Side-chain replacements in a minibinder for ketosteroid isomerase

The target was ketosteroid isomerase: MVAAAAPPAIAQARKQEDTPITVQSDEAKNKEIIREGFAKWANGTGSFFDLLADDVEWTITGSSPISKTYTSRQQFLEEAIAPINERLSVRIVPSVRGIYADGDMVIALWDGTATAKDGKPYNNIYSWYMTLKNGRIVKVVAFFDTIDLADLWRRIPSE

The starting binder was: VKITDAEIEAMDHGDLLKAAKRVTKALKAKHGKEGEKAGLEGINFMYQAPIETQREILRELLALQ

The predicted pose of the binder on its target:
Amino acid sequence: MVAAAAPPAIAQARKQEDTPITVQSDEAKNKEIIREGFAKWANGTGSFFDLLADDVEWTITGSSPISKTYTSRQQFLEEAIAPINERLSVRIVPSVRGIYADGDMVIALWDGTATAKDGKPYNNIYSWYMTLKNGRIVKVVAFFDTIDLADLWRRIPSE
Amino acid sequence: VKITDAEIEAMDHGDLLKAAKRVTKALKAKHGKEGEKAGLEGINFMYQAPIETQREILRELLALQ
Repeated sequence: MVAAAAPPAIAQARKQEDTPITVQSDEAKNKEIIREGFAKWANGTGSFFDLLADDVEWTITGSSPISKTYTSRQQFLEEAIAPINERLSVRIVPSVRGIYADGDMVIALWDGTATAKDGKPYNNIYSWYMTLKNGRIVKVVAFFDTIDLADLWRRIPSE
Repeated sequence: VKITDAEIEAMDHGDLLKAAKRVTKALKAKHGKEGEKAGLEGINFMYQAPIETQREILRELLALQ
């Protein structure tokens, strides 16, 4: 479990004579879960993918060698993430530009920096649309520059 | 499962994942669910960890046998 820090006093503020804040509180919790997951990934202290439900549905959009819908965490890790990692000498490190929420969906816009096995960069920009239930990610629609991914495949062919 | 340090140093990500899966099966056979859980947590971390950390994870799993 990622340790979630409550937002500053807002989440514990006295209730105003206003609309219920239950939806806002759930959004804040979900954003913090995702923020902490990215922090663990960036700092090397954990895996973002521990947040995925076992049966997550992960769609990589577009037309790249890994663009399809994966129907489990294990399939996604083995068929998308491992092939990427095998082409890299320095793994992707994320830098988050922004995290947003709308109901159960959290959207992260982030940059990935990495080095391919040919010694040249593999950098990309990502937008992940993540639906959470009970603190776990159950559905993802993921965008990145598929031309840059296809270039990585061309530069570092599988053996 | 026996794997030397020299072998670990030569492994890439794919090799390390395969080895960790083998060790996880052994941990489950010896320690049950707790052994399997330790193995799976290590494997999941390997997908995002630097390669040196992946090697350390494998060494840690081997030591639990």

All structures and effects on binding described here are computed predictions, best read as informed guesses rather than measurements.

Trial 1. Changing the binder's phenylalanine 45 to methionine seemed to hurt predicted binding. The ring, on helix 3, had rested against target Gly44, Thr45 and Gly46, and the variant could not be placed reliably. A flat ring may cover this loop better than a flexible chain does.

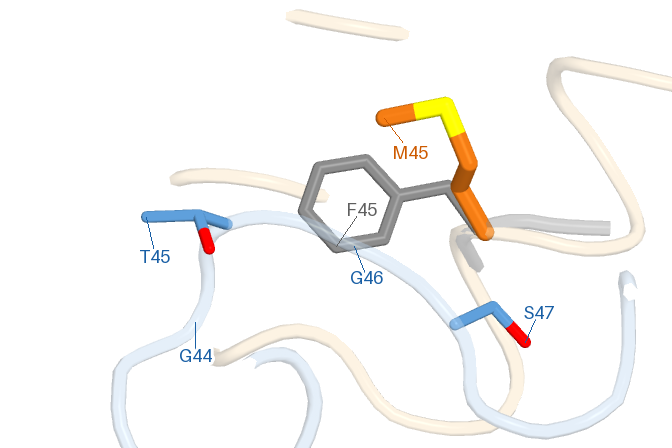
Phenylalanine 45 (gray) to methionine (orange), with target Gly44, Thr45, Gly46 and Ser47 in blue. Throughout, dashed lines are the polar contacts of just the one model drawn; a bond that most other predictions lack is treated as absent in the text.

Trial 2. With asparagine 44 changed to tyrosine, predicted affinity stayed about level. This helix 3 position kept its backbone hydrogen bond to target Ser47 and added a hydrogen bond to Arg73 and packing against Arg73 and Leu77. The extra contacts brought no clear benefit, so the starting design remained the reference.

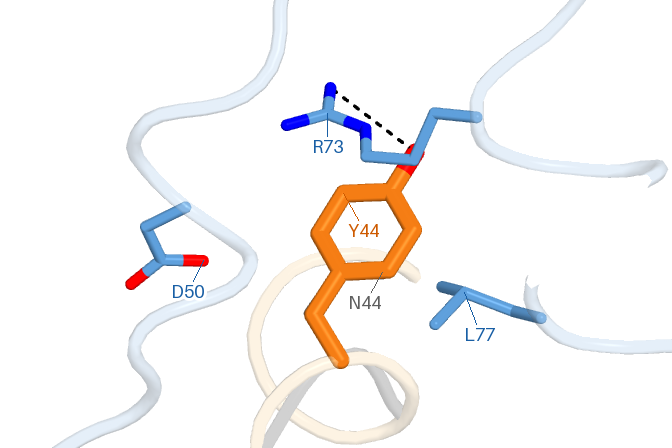
Asparagine 44 to tyrosine, with target Asp50, Arg73 and Leu77.

Trial 3. Compared with the reference, the tyrosine 47 to leucine variant ranked far higher for predicted binding. Tyrosine, on helix 3, had lain against target Leu77, Ile81 and Ala82, whereas leucine met Phe49, Ile81 and Asn85. The binder shifted, bringing its Asp12 and His13 against target Ser89 and losing, among other contacts, the salt bridge from its Lys21 to target Glu78. The smaller side chain may have allowed a better overall fit. This became the reference.

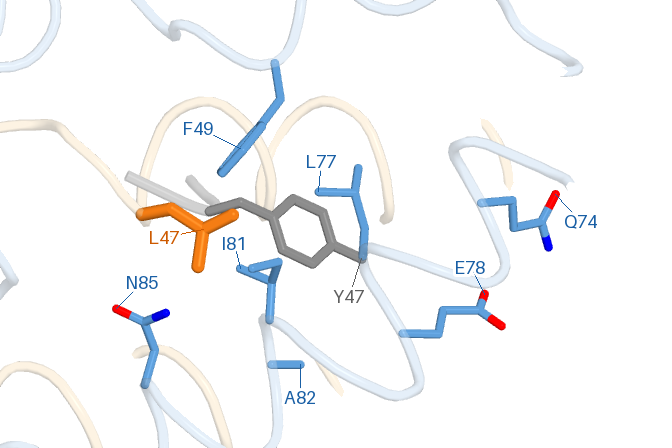
Tyrosine 47 to leucine, with target Phe49, Leu77, Ile81, Ala82 and Asn85.

Trial 4. Switching threonine 4 to serine, leucine 47 to tyrosine and glutamine 48 to asparagine gave a stronger predicted binder. Position 4 made no lasting target contact in either form. The restored tyrosine kept leucine's partners and added target Leu77 and Ala82. Next to it, Asn48 lost glutamine's packing against target Phe48 and Phe49 but still touched Trp41 and Ser47 and hydrogen-bonded to the Phe48 backbone. The shorter amide may have left room for the ring, though this trial alone could not apportion credit. All three replacements entered the new reference.

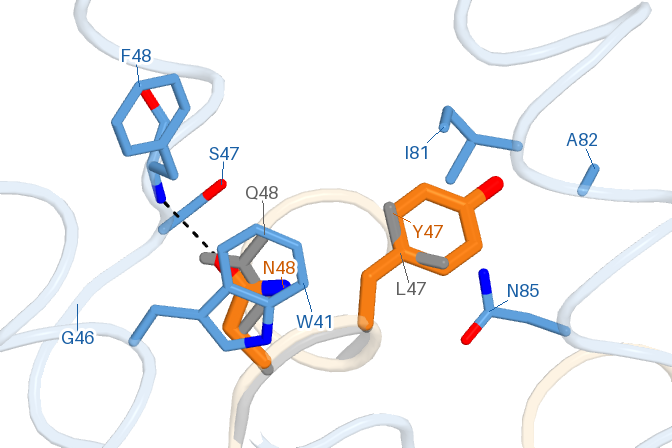
Glutamine 48 to asparagine and leucine 47 to tyrosine, with target Trp41, Phe48, Ile81 and Asn85.

Trial 5. Changing tyrosine 47 to tryptophan appeared to hurt predicted binding badly. Tyrosine had fitted among target Phe49, Leu77, Ile81, Ala82 and Asn85, and no dependable complex emerged with tryptophan. Its double ring was probably too bulky for this largely hydrophobic patch.

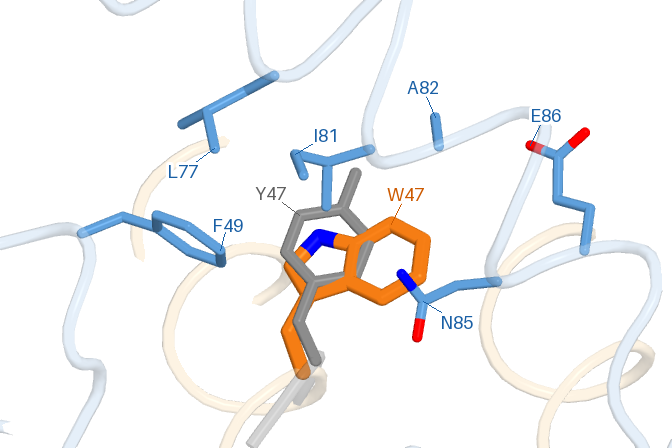
Tyrosine 47 to tryptophan, overlaid on the reference pose, with target Phe49, Leu77 and Ile81.

Trial 6. When lysine 18 was changed to tyrosine, predicted affinity went down. The lysine, on helix 2, had touched target Glu86 and formed a salt bridge with Glu159, while tyrosine found no steady partner. A positive charge apparently suited this acidic spot.

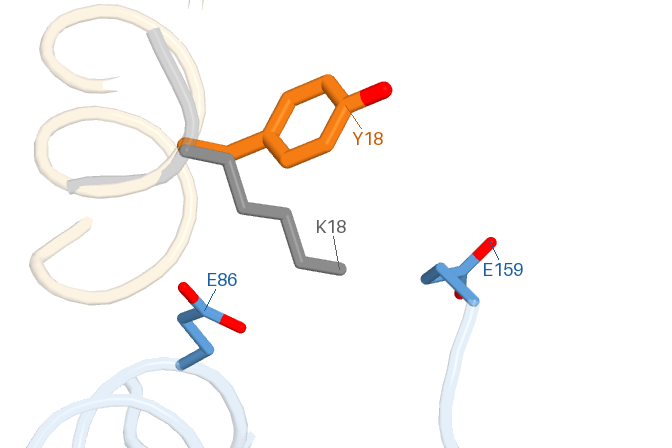
Lysine 18 to tyrosine, with target Glu86 and Glu159.

Trial 7. The variant combining aspartate 12 to tryptophan, histidine 13 to glutamate and proline 50 to serine ranked far below the reference for predicted binding. Binder Asp12, in a loop, had formed a salt bridge with target Lys117, and binder Pro50 had touched target Gly44. His13, on binder helix 2, had hydrogen-bonded to target Asn85 and lain along the loop from Leu88 to Arg91. The variant's placement was uncertain, and disturbing any of these contacts could have been responsible.

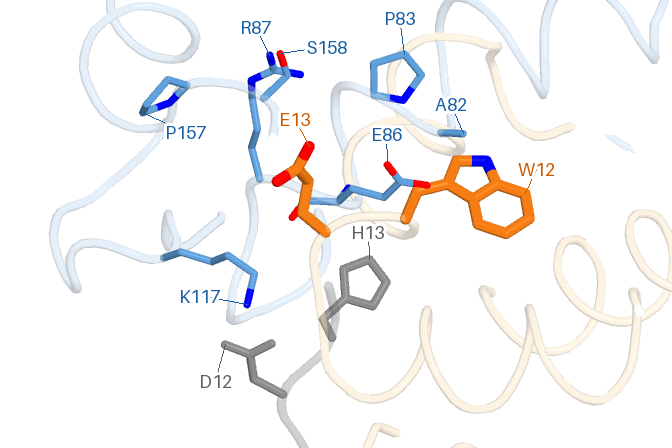
Histidine 13 to glutamate and aspartate 12 to tryptophan, overlaid on the reference pose, with target Glu86, Arg87 and Lys117.

Trial 8. Switching glycine 14 to asparagine, leucine 17 to methionine and lysine 21 to glutamate left a much weaker predicted binder, with no settled position. These helix 2 residues had supplied, respectively, a backbone hydrogen bond with target Leu88, packing against Asn85 and a salt bridge with Glu86. Reversing the charge beside Glu86 was a plausible cause, but was not tested alone.

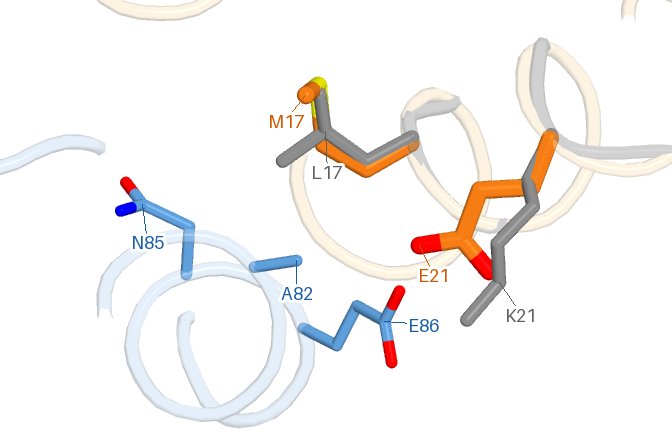
Lysine 21 to glutamate and leucine 17 to methionine, overlaid on the reference pose, with target Ala82, Asn85 and Glu86.

Trial 9. Changing histidine 13 to methionine, leucine 17 to glutamate and asparagine 44 to threonine seemed very harmful to predicted binding. The first two positions had both contacted target Asn85, and the third had hydrogen-bonded to target Ser47 and Asp50. No reliable arrangement was found, perhaps because polar contacts on both helices were disrupted at once.

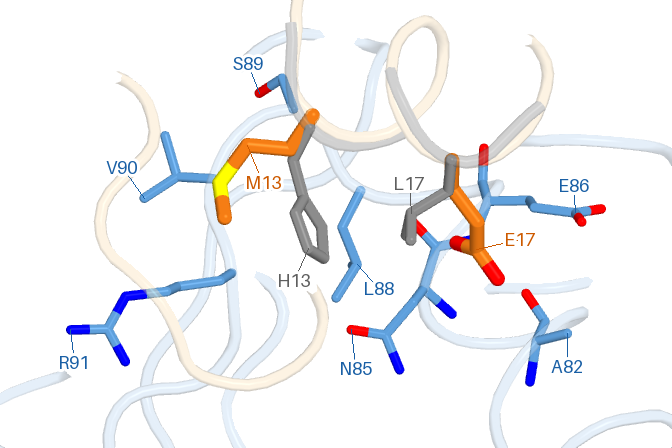
Histidine 13 to methionine and leucine 17 to glutamate, overlaid on the reference pose, with target Asn85, Glu86 and Ser89.

Trial 10. With leucine 17 changed to tyrosine, tyrosine 47 to phenylalanine and asparagine 48 to glutamine, predicted affinity fell sharply. The replacements added bulk beside target Asn85, removed the hydroxyl from the ring facing Ile81 and lengthened the amide near Trp41. The modelled complex was too uncertain to show which mattered.

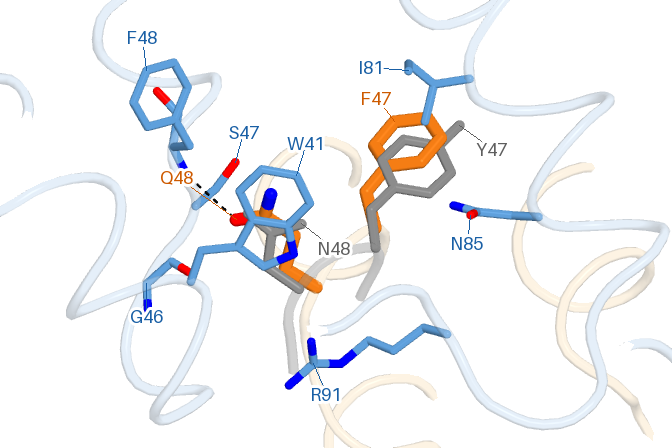
Asparagine 48 to glutamine and tyrosine 47 to phenylalanine, with target Trp41, Phe48, Ile81 and Asn85.

Trial 11. Against the reference, the variant combining alanine 29 to lysine, tyrosine 47 to leucine and asparagine 48 to glutamine ranked lower for predicted binding. Position 29 had no stable target partner before or after, and leucine failed to reach target Leu77 and Ala82. Binder Asn44 also lost its backbone hydrogen bond to target Ser47, and binder Phe45 its contact with target Gly46. As in trial 4, the design pairing tyrosine with asparagine outdid the one pairing leucine with glutamine.

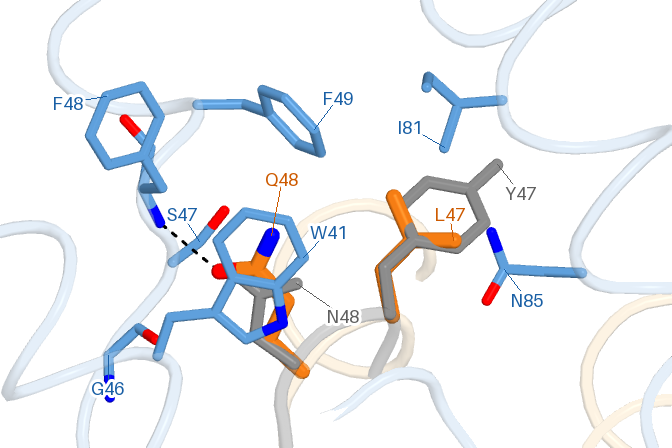
Asparagine 48 to glutamine and tyrosine 47 to leucine, with target Trp41, Phe49, Ile81 and Asn85.

Trial 12. Switching histidine 13 to phenylalanine, asparagine 48 to glutamine and glutamine 54 to serine was predicted to make a far weaker binder, and its placement was unclear. Phenylalanine could not reproduce histidine's side-chain hydrogen bond to target Asn85, while Gln54, on binder helix 4, had only grazed target Arg91. The three effects could not be separated.

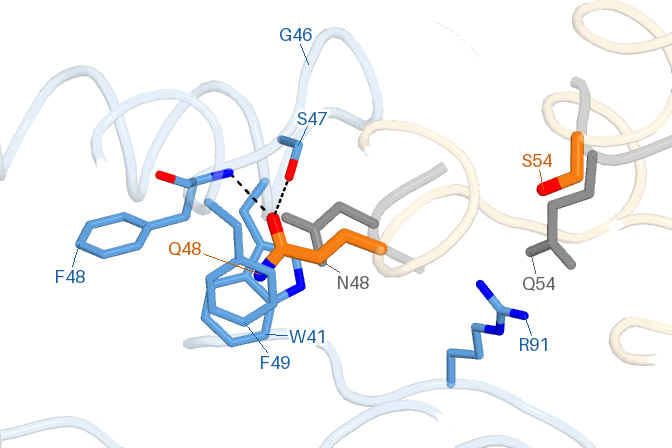
Asparagine 48 to glutamine and glutamine 54 to serine, with target Trp41, Phe48 and Arg91.

Trial 13. Changing glycine 14 to tryptophan, leucine 40 to tyrosine and asparagine 48 to aspartate seemed to damage predicted binding severely, leaving no trustworthy complex. Binder Leu40 had merely brushed target Gln74 and Glu78. Tryptophan may have crowded the backbone contact with target Leu88, and aspartate lacked the amide needed to donate a hydrogen bond to the target's Phe48 backbone.

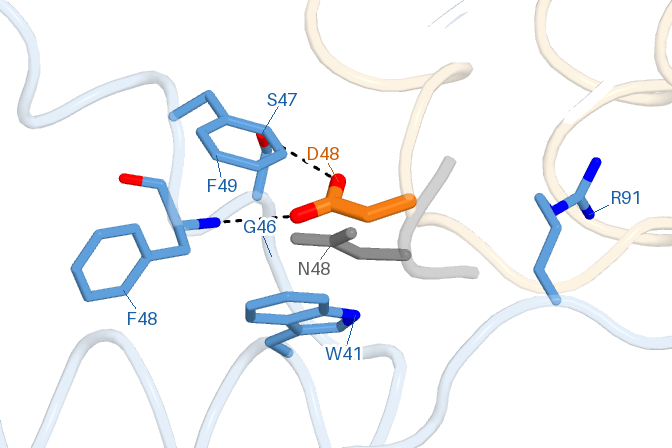
Asparagine 48 to aspartate, with target Trp41, Ser47, Phe48 and Arg91.

Trial 14. When tyrosine 47 was changed to aspartate, predicted affinity dropped steeply, and the binder could not be positioned with confidence. A short, charged side chain was presumably a poor match for target Phe49, Leu77 and Ile81, since burying a charge among hydrophobic groups is costly.

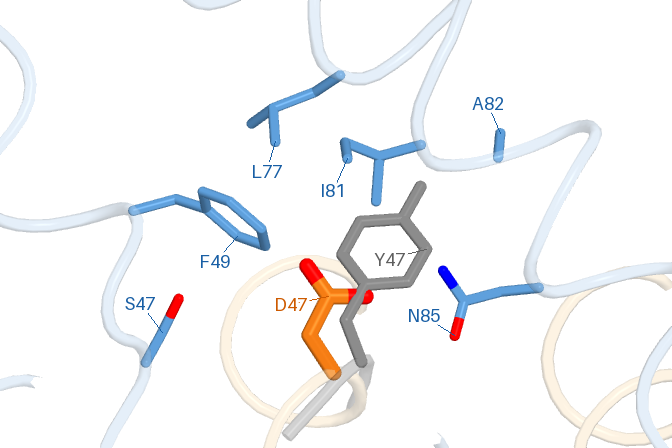
Tyrosine 47 to aspartate, overlaid on the reference pose, with target Phe49, Leu77 and Ile81.

Trial 15. Set against the reference, the asparagine 48 to glutamine variant ranked far lower for predicted binding. One extra methylene beside target Trp41 and Ser47 was enough to leave the complex uncertain, so this replacement may also account for trials 10 and 12. Glutamine had been better tolerated next to binder Leu47 in trials 3 and 11, suggesting that the best length at position 48 depended on its neighbor's size.

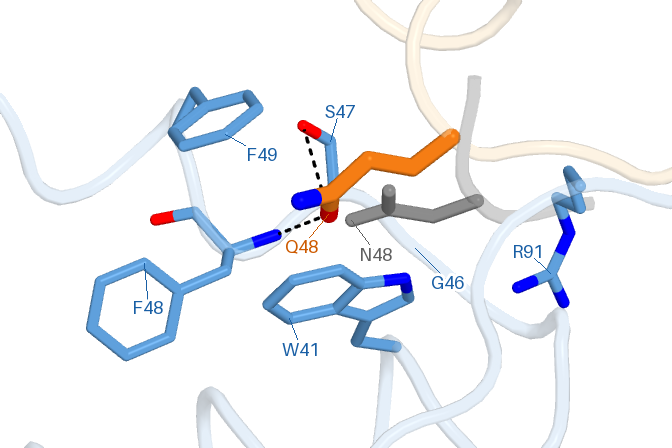
Asparagine 48 to glutamine, with target Trp41, Ser47, Phe48 and Phe49.

Trial 16. Switching lysine 18 to asparagine, lysine 21 to tyrosine and asparagine 48 to isoleucine produced a much weaker predicted binder with no convincing placement. It removed the charges that had paired with target Glu159 and Glu86, along with the amide that had bonded to the target's Phe48 backbone. Each loss may have contributed.

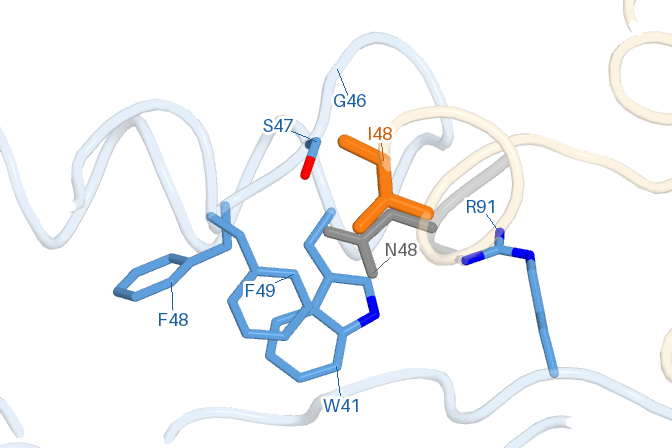
Asparagine 48 to isoleucine, overlaid on the reference pose, with target Trp41, Phe48 and Arg91.

The best design came from trial 4 and ranked far above the start for predicted binding. Its only net replacements were threonine 4 to serine and glutamine 48 to asparagine: VKISDAEIEAMDHGDLLKAAKRVTKALKAKHGKEGEKAGLEGINFMYNAPIETQREILRELLALQ

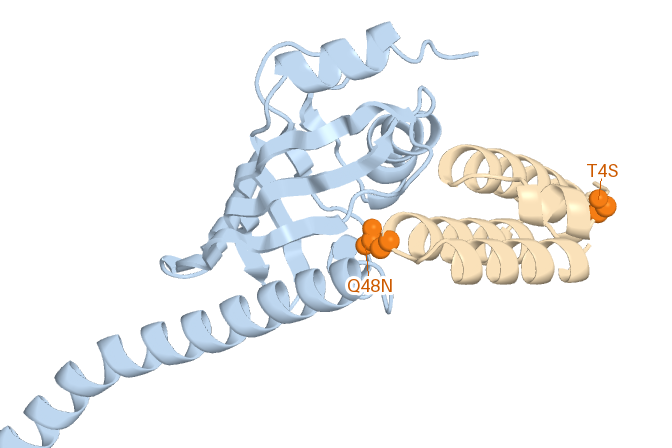
The final complex, with the target pale blue, the binder pale orange and side chains that differ from the start as orange spheres.

For this target, the predictions favored a matched pair on binder helix 3: tyrosine at 47, covering the patch around target Phe49, Leu77 and Ile81, and a short neutral amide at 48, bonding to the target's Phe48 backbone. With glutamine at 48, leucine was the better neighbor. Tryptophan or aspartate at 47 fared very poorly, and phenylalanine outdid methionine at 45.

On helix 2, the predictions favored lysine at 18, facing target Glu86 and Glu159. They also supported keeping binder Asp12, His13, Gly14, Leu17 and Lys21, which met the target between Asn85 and Arg91, although these were only changed in groups. Overall, they argued against removing salt bridges, crowding close contacts or putting a charge on the hydrophobic patch.